The target is a DUF6504 domain-containing protein from Streptosporangiales.

Target sequence: MGRGYGALVTVWEREERPVRFQWQGRIHVVHRILDHWVTQAAAVSDGGEGALRLHVWRVSAGPDHATGVYELRHDPANREWRLIRPGG

Starting minibinder: SEFERAVEAEFRRIARLNEDLIATGDLERVREAGEEIFDESFDRQMAGFDVSDPGLRARNREGLVEFLLEAAR

In silico complex, binder last:
């Protein structure tokens, strides 16, 4: 995996949807939600049946007047967000 | 049909995800959003269906845009 894959990010929510996130020192405003889905991942530290239900949000967002497509992954159980697709 | 029901469910889901934008009533912004949303989500949502019909993509793109515009009016 390359640098920045799954990097932790700060995300602000409204009604359980991302509305802003901070990435590389800049605030990115979410302009529209392009897609949302749930996926599962095995719990890394547990060899048992544990599975994480992760939410992926594909958004149009950007700092200042720029726009790009980003994917944010939310782990609600651990209150953690990661940027899994940086904008282009 | 099963495909048509899936498309309708997807349109409703998209409208819920963007209800704040739709509530503005800004039809130009809603149209632009519908076009971008379709271009970024349709392939993932329709991956399990036979999409060999020419023009199917174009018809559903216009379908989503019109669905969102109707909700915003």
């Amino acid at each position: 995996m390359g640098r920045g894959y799954g990097a932790l990010v700060t995300v602000w929510e409204r009604e359980e949807r991302p509305v802003r996130f901070q990435w590389q020192g800049r605030i990115h405003v979410v302009h529209r939600i392009l897609d949302h889905w749930v996926t599962q991942a095995a719990a890394v530290s547990d060899g048992g049946e544990g599975a994480l239900r992760l939410h992926v949000w594909r958004v149009s967002a950007g700092p200042d007047h720029a726009t790009g497509v980003y994917e944010l992954r939310h782990d609600p159980a651990n209150r953690e967000w990661r940027l899994i697709r940086p904008g282009g | 049909s099963e495909f048509e029901r899936a498309v309708e469910a997807e349109f409703r889901r998209i409208a819920r995800l963007n209800e704040d934008l739709i509530a503005t009533g800004d039809l130009e912004r809603v149209r632009e959003a519908g076009e971008e949303i379709f271009d970024e989500s349709f392939d993932r949502q329709m991956a399990g269906f036979d999409v060999s019909d020419p023009g199917l993509r174009a018809r559903n793109r216009e379908g989503l845009v019109e669905f969102l515009l109707e909700a915003a009016r």

Every structure and binding effect here is a computed prediction, not a measurement, and could be mistaken.

## Round 1

E36D/S41Y against the baseline, our starting design: a large predicted advantage to the baseline. The binder's Glu36 lies against the target's Arg32 and Leu34, forming a salt bridge with Arg32 and a hydrogen bond with Ser60. Its Ser41 rests on the target's Asp35. The variant cannot be placed reliably. Aspartate may be too short, tyrosine too bulky, or both.

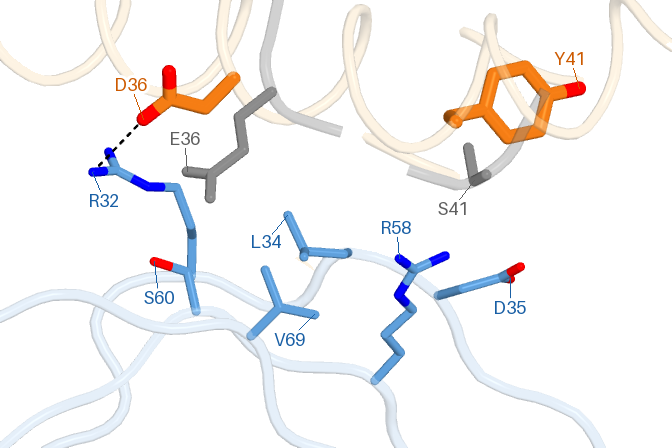
E36D/S41Y near the target's Arg32, Leu34 and Asp35, with old side chains gray, new ones orange and target residues blue. These views use one predicted model apiece and draw its polar contacts as dashes; only those that persist from model to model count as bonds in the text.

## Round 2

My guess, from the prediction, is that L17A/E36T greatly weakens binding. The binder's Leu17 nestles against the target's Ile33, His36 and Trp57. Alanine would leave much of that surface uncovered, while threonine removes the charge facing the target's Arg32. No dependable complex emerges.

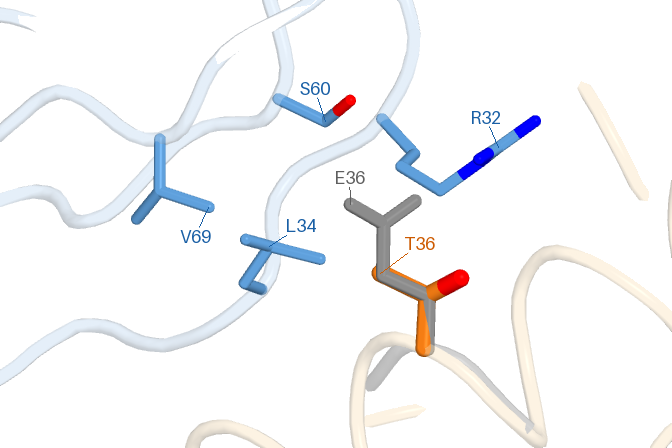
E36T, overlaid on the earlier pose, near the target's Arg32, Leu34 and Ser60.

## Round 3

The I37S/R44S variant is one to drop, with far worse predicted binding. The binder's Ile37 covers the target's Leu34, and its Arg44 pairs with the target's Asp35 while leaning on Trp37. The new binding mode is uncertain, but serines would give up both hydrophobic bulk and a positive charge.

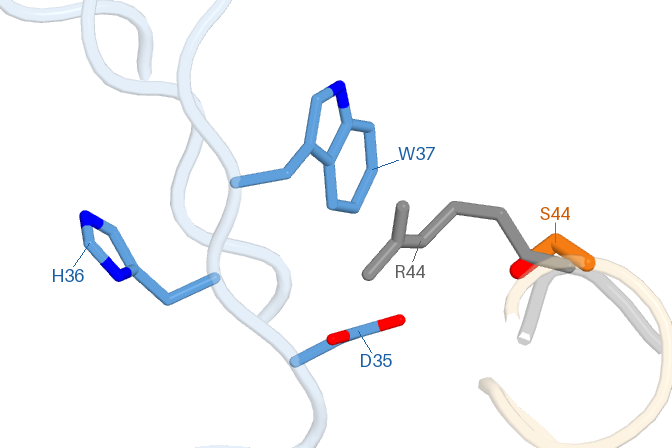
R44S, overlaid on the earlier pose, near the target's Asp35, His36 and Trp37.

## Round 4

With L17Y, predicted affinity improves over the baseline. Tyrosine keeps leucine's contacts with the target's Ile33, His36 and Trp57, reaches its Arg17, and adds a hydrogen bond to His36. A ring with a polar tip seems well suited to this partly aromatic, partly polar patch. Elsewhere, the binder's Glu32 gains a salt bridge to the target's Arg32. We carry L17Y forward.

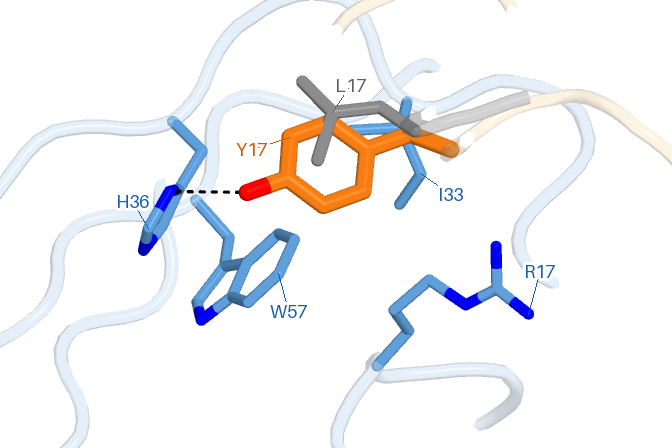
L17Y among the target's Arg17, Ile33, His36 and Trp57.

## Round 5

Set G34A/S41G against the baseline, and the prediction strongly favors the baseline. The binder's Gly34 has no lasting target contact, while its loop residue Ser41 sits against the target's Asp35. The variant finds no convincing fit. Glycine might loosen the loop, or the added methyl group might crowd the binder's own fold.

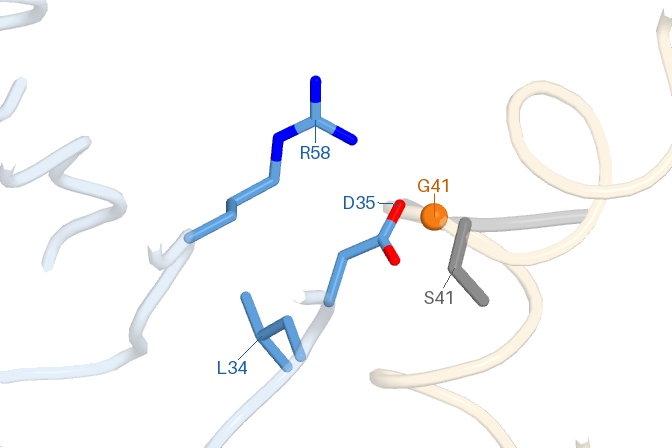
S41G near the target's Leu34, Asp35 and Arg58.

## Round 6

I expect L21I/E36R to weaken binding considerably. The binder's Leu21 only grazes the target's Arg32, but its Glu36 forms a salt bridge there. Arginine would turn that attraction into repulsion, a plausible reason why no trustworthy pose appears, though the isoleucine may contribute.

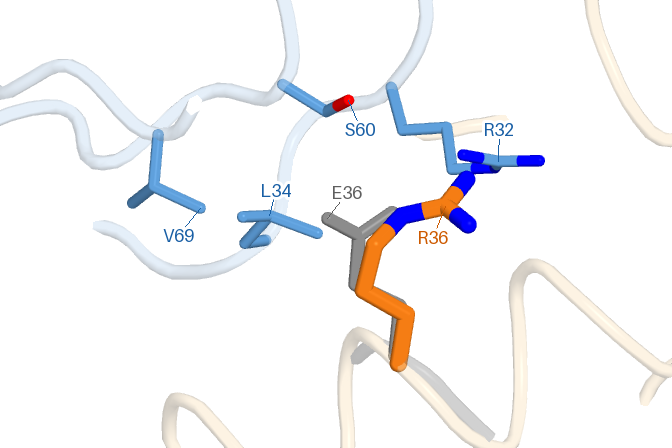
E36R, overlaid on the earlier pose, near the target's Arg32, Leu34 and Ser60.

## Round 7

The E40R/Q45L variant goes, as it is predicted to bind much worse. Like the glutamate before it, the binder's Arg40 touches the target's Leu34 and Val69 and keeps a backbone hydrogen bond to Arg58. Leucine at binder position 45 loses a faint contact with the target's Asp35, and the bridge from the binder's Glu32 to the target's Arg32 disappears. These changes hardly explain so large a loss, although a positive charge near Arg58 may be unwelcome.

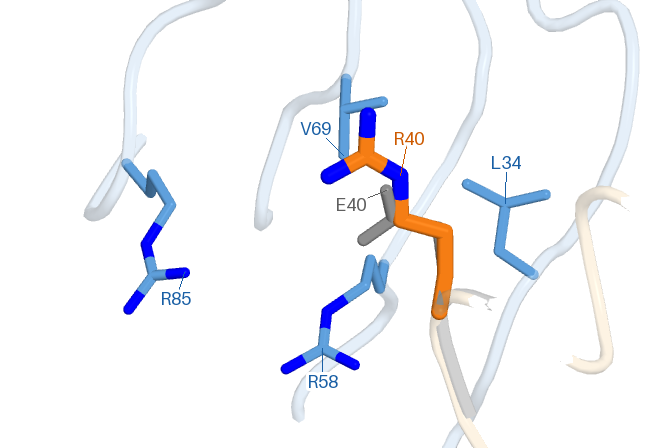
E40R beside the target's Leu34, Arg58, Val69 and Arg85.

## Round 8

Under E40I, predicted affinity falls far below the baseline. The binder's Glu40 contacts the target's Leu34 and Val69, so a hydrophobic replacement looks reasonable, yet the complex becomes uncertain. Perhaps isoleucine, branched close to the backbone, fits poorly at this end of the second helix and disturbs the backbone hydrogen bond to the target's Arg58.

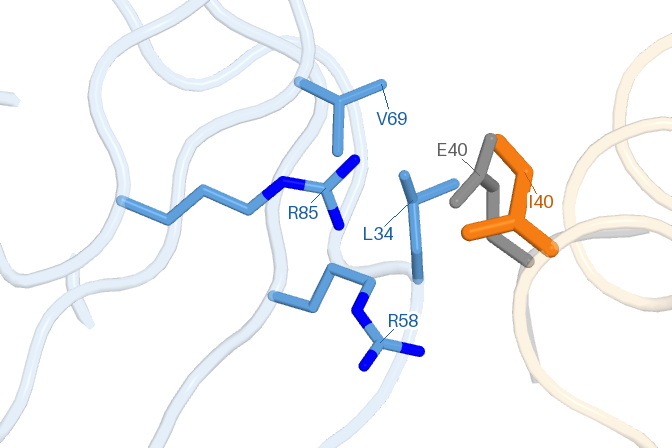
E40I near the target's Leu34, Arg58, Val69 and Arg85.

## Round 9

E19R/R44T versus the baseline: the predicted advantage stays with the baseline. The binder's Glu19 pairs with the target's Arg17 but sits near its like-charged Glu15, and arginine simply exchanges which neighbor attracts and which repels. Threonine at binder position 44 gives up the salt bridge to the target's Asp35 and the contact with Trp37. A new bridge from the binder's Asp20 to the target's Arg17 apparently cannot compensate.

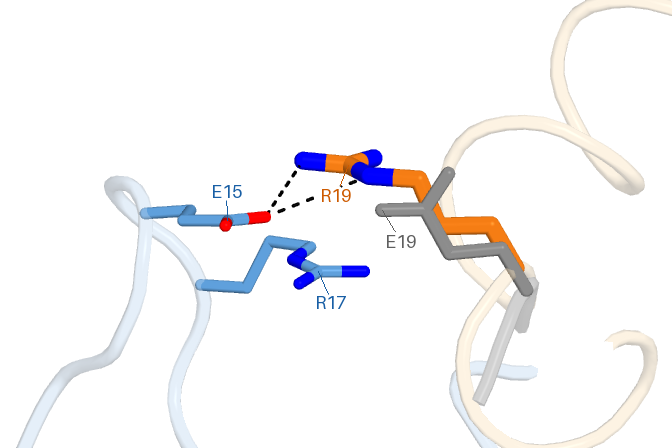
E19R beside the target's Glu15 and Arg17.

## Round 10

My expectation is that I14K/E36D sharply weakens binding. The binder's Ile14 only brushes the target's Ile33, Leu34 and Asp35, and lysine puts a charge in its place. Aspartate again shortens the binder side chain that reaches the target's Arg32. As in round 1, no reliable arrangement emerges, which casts suspicion on E36D without isolating it.

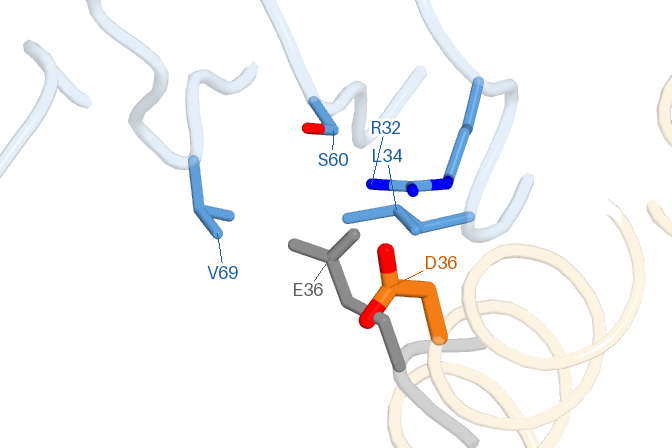
E36D, overlaid on the earlier pose, near the target's Arg32, Leu34 and Ser60.

## Round 11

The E10Y/R29A variant is a keeper, predicted to bind better, and becomes the baseline. Direct contacts don't explain it: binder position 10 has no stable target contact before or after, and position 29 only skims the target's Arg32. Removing a positive charge near that arginine may help. Elsewhere, the binder's Ser41 and Arg44 gain hydrogen bonds to the target's backbone at Leu34 and His36, respectively, while its Arg13 lets go of Asp35 and His36.

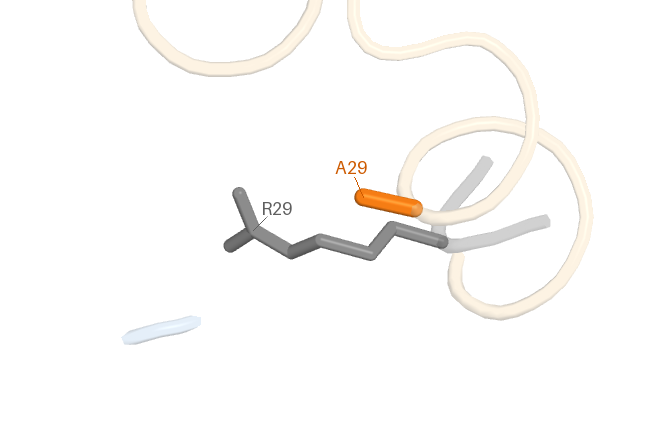
R29A, with no target residue close enough to be drawn.

## Round 12

D20P/S41D leaves predicted affinity greatly diminished. Proline trades the binder's salt bridge with the target's Arg14 for a contact with Arg17, and may strain the first helix. Aspartate at binder position 41 pairs with the target's Arg58, but loses serine's hydrogen bond to the Leu34 backbone and sits near the negative Asp35. The binder's Tyr17 also shifts, losing the target's Trp57 and its hydrogen bond to His36.

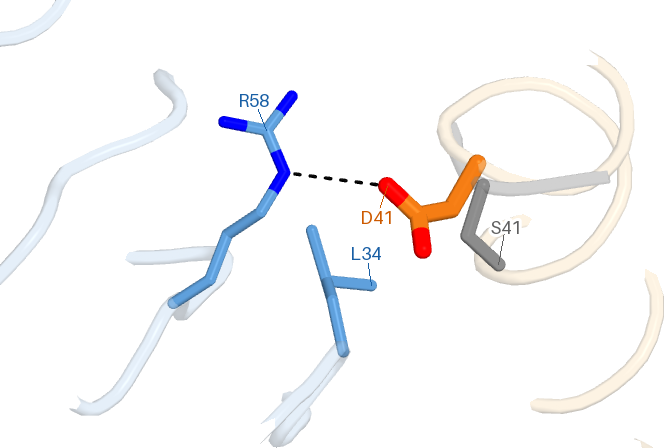
S41D near the target's Leu34 and Arg58, with the old binder overlaid on the new pose.

## Round 13

R44S against the baseline: in predicted binding, the baseline wins by a wide margin. The binder's Arg44 bridges to the target's Asp35, lies on Trp37 and hydrogen-bonds to the His36 backbone. Serine manages only a hydrogen bond to Asp35, although the binder's Gln45 takes over the backbone contact. This mutation comes alone, so it is our clearest evidence that arginine's reach and charge probably matter here.

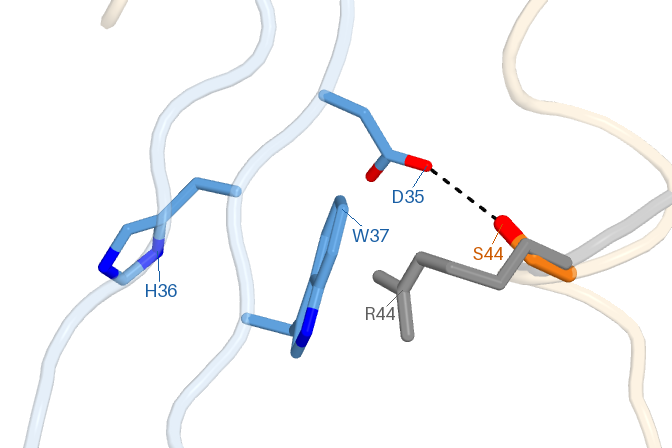
R44S beside the target's Asp35, His36 and Trp37.

## Round 14

I would predict that N18F/E19T weakens binding severely. The binder's Asn18 touches the target's Ile33 and hydrogen-bonds to its backbone, something a phenylalanine side chain cannot do. Threonine also removes the binder's salt bridge to the target's Arg17. With the variant's position unresolved, we cannot divide the blame.

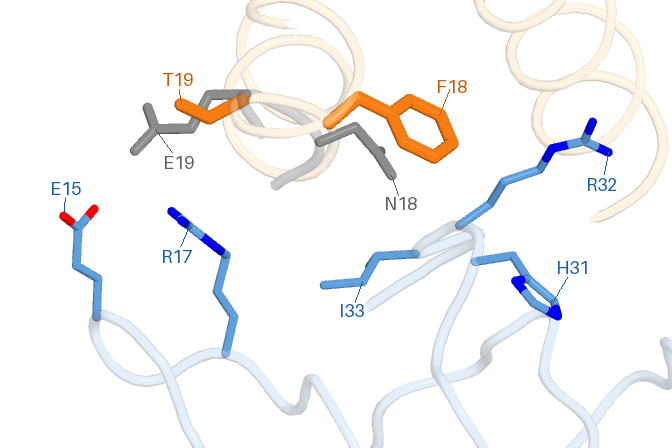
N18F/E19T, overlaid on the earlier pose, near the target's Glu15, Arg17 and Ile33.

## Round 15

The I14A/E40H variant stays, with better predicted binding, and is our new baseline. Alanine gives up only a marginal contact with the target's Leu34. The binder's His40 keeps glutamate's contact with Leu34 and backbone hydrogen bond to the target's Arg58, and restores a Val69 contact lost in round 11. The binder's Glu36 also regains its hydrogen bond to the target's Ser60. A flat ring may fit where isoleucine does not, but either mutation could supply the gain.

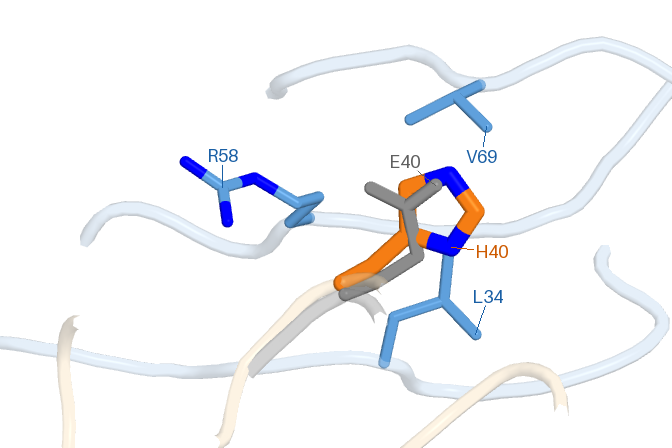
E40H against the target's Leu34, Arg58 and Val69.

## Round 16

For E19A/I37N, computed affinity is well below the baseline. Alanine loses all of the binder's Glu19 contacts, including the salt bridge to the target's Arg17, and easing the repulsion from Glu15 does not rescue it. The binder's Asn37 still touches the target's Leu34, but a polar amide is probably a poorer partner for leucine than isoleucine is.

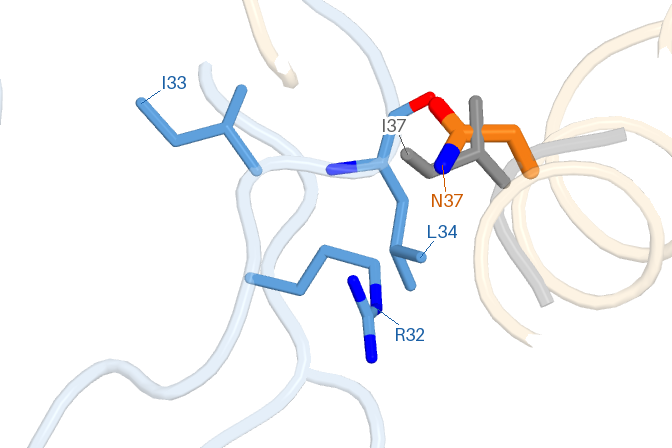
I37N near the target's Arg32, Ile33 and Leu34.

## Round 17

Compare A33R/E36K with the baseline, and the baseline is far ahead in predicted binding. The binder's Ala33 sits against the target's Arg32, which its Glu36 holds in a salt bridge. Both replacements bring positive charge to that arginine, so repulsion and crowding are likely reasons why the variant has no settled pose.

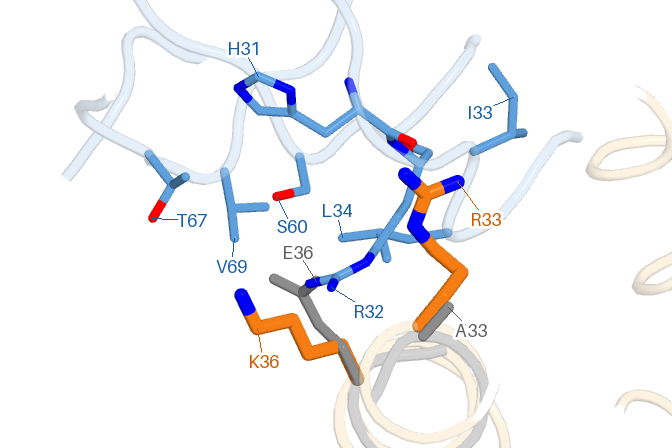
A33R/E36K, overlaid on the earlier pose, near the target's Arg32, Leu34 and Ser60.

## Round 18

My reading of the prediction is that Y17R/N18S weakens binding. Arginine at binder position 17 keeps the target's Ile33 but loses His36 and Trp57, while serine loses asparagine's hold on Ile33 and its backbone. The binder's salt bridges from Glu19 to the target's Arg17 and from Glu32 to the target's Arg32 also vanish, suggesting a wider loosening.

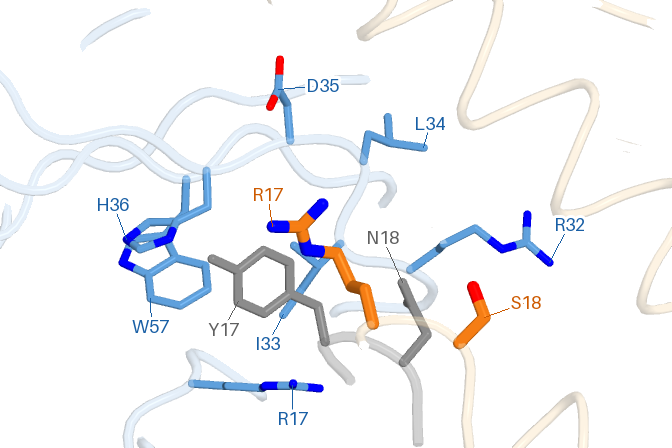
Y17R/N18S near the target's Arg17, Ile33, His36 and Trp57.

## Round 19

The E19H/R44Y variant is dropped, since its predicted binding is far worse. It removes the binder charges that pair with the target's Arg17 and Asp35. Tyrosine might in principle lie against the target's Trp37, but it cannot form arginine's salt bridge, and no credible complex results.

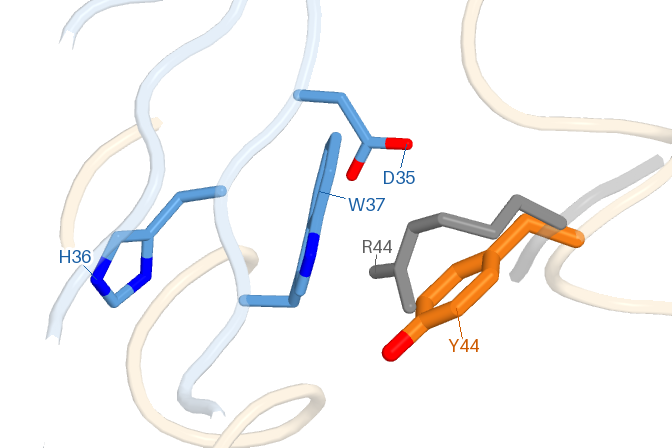
R44Y, overlaid on the earlier pose, near the target's Asp35, His36 and Trp37.

## What this target wants

The best design comes from round 15 and carries E10Y/I14A/L17Y/R29A/E40H. It is predicted to bind far better than the start, with a confidently modelled interface.

Final sequence: SEFERAVEAYFRRAARYNEDLIATGDLEAVREAGEEIFDHSFDRQMAGFDVSDPGLRARNREGLVEFLLEAAR

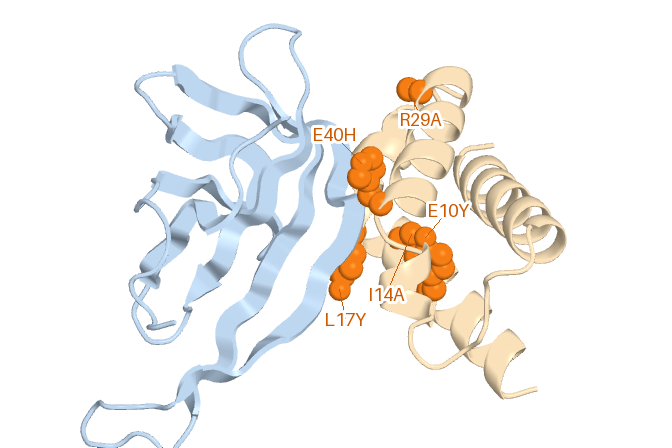
The final complex, with the target pale blue, the binder pale orange and side chains that differ from the start as orange spheres.

The predictions favor a binder that covers the target's strand from Arg32 to Trp37 and matches its charges. The firmest evidence, from single mutations, is for tyrosine at binder position 17, against the target's Ile33, His36 and Trp57, and for arginine at binder position 44, spanning the target's Asp35, His36 and Trp37.

The other preferences rest mostly on paired mutations. Around the target's Arg32, they favor glutamate at binder position 36, with Glu32 and a small Ala33 alongside. Over the target's Leu34, they favor the binder's hydrophobic Ile37 and its His40, which also reaches Val69. The binder's Asn18 and Ser41 supply compact polar groups for the target's backbone, and its Glu19 and Asp20 answer the target's Arg17 and Arg14.

The predictions argue against positive charge facing the target's Arg32, a shorter side chain at binder position 36 or 44, isoleucine at 40, and polar replacements at 37. They also discourage aspartate, glycine or tyrosine at binder position 41, though none is tested alone.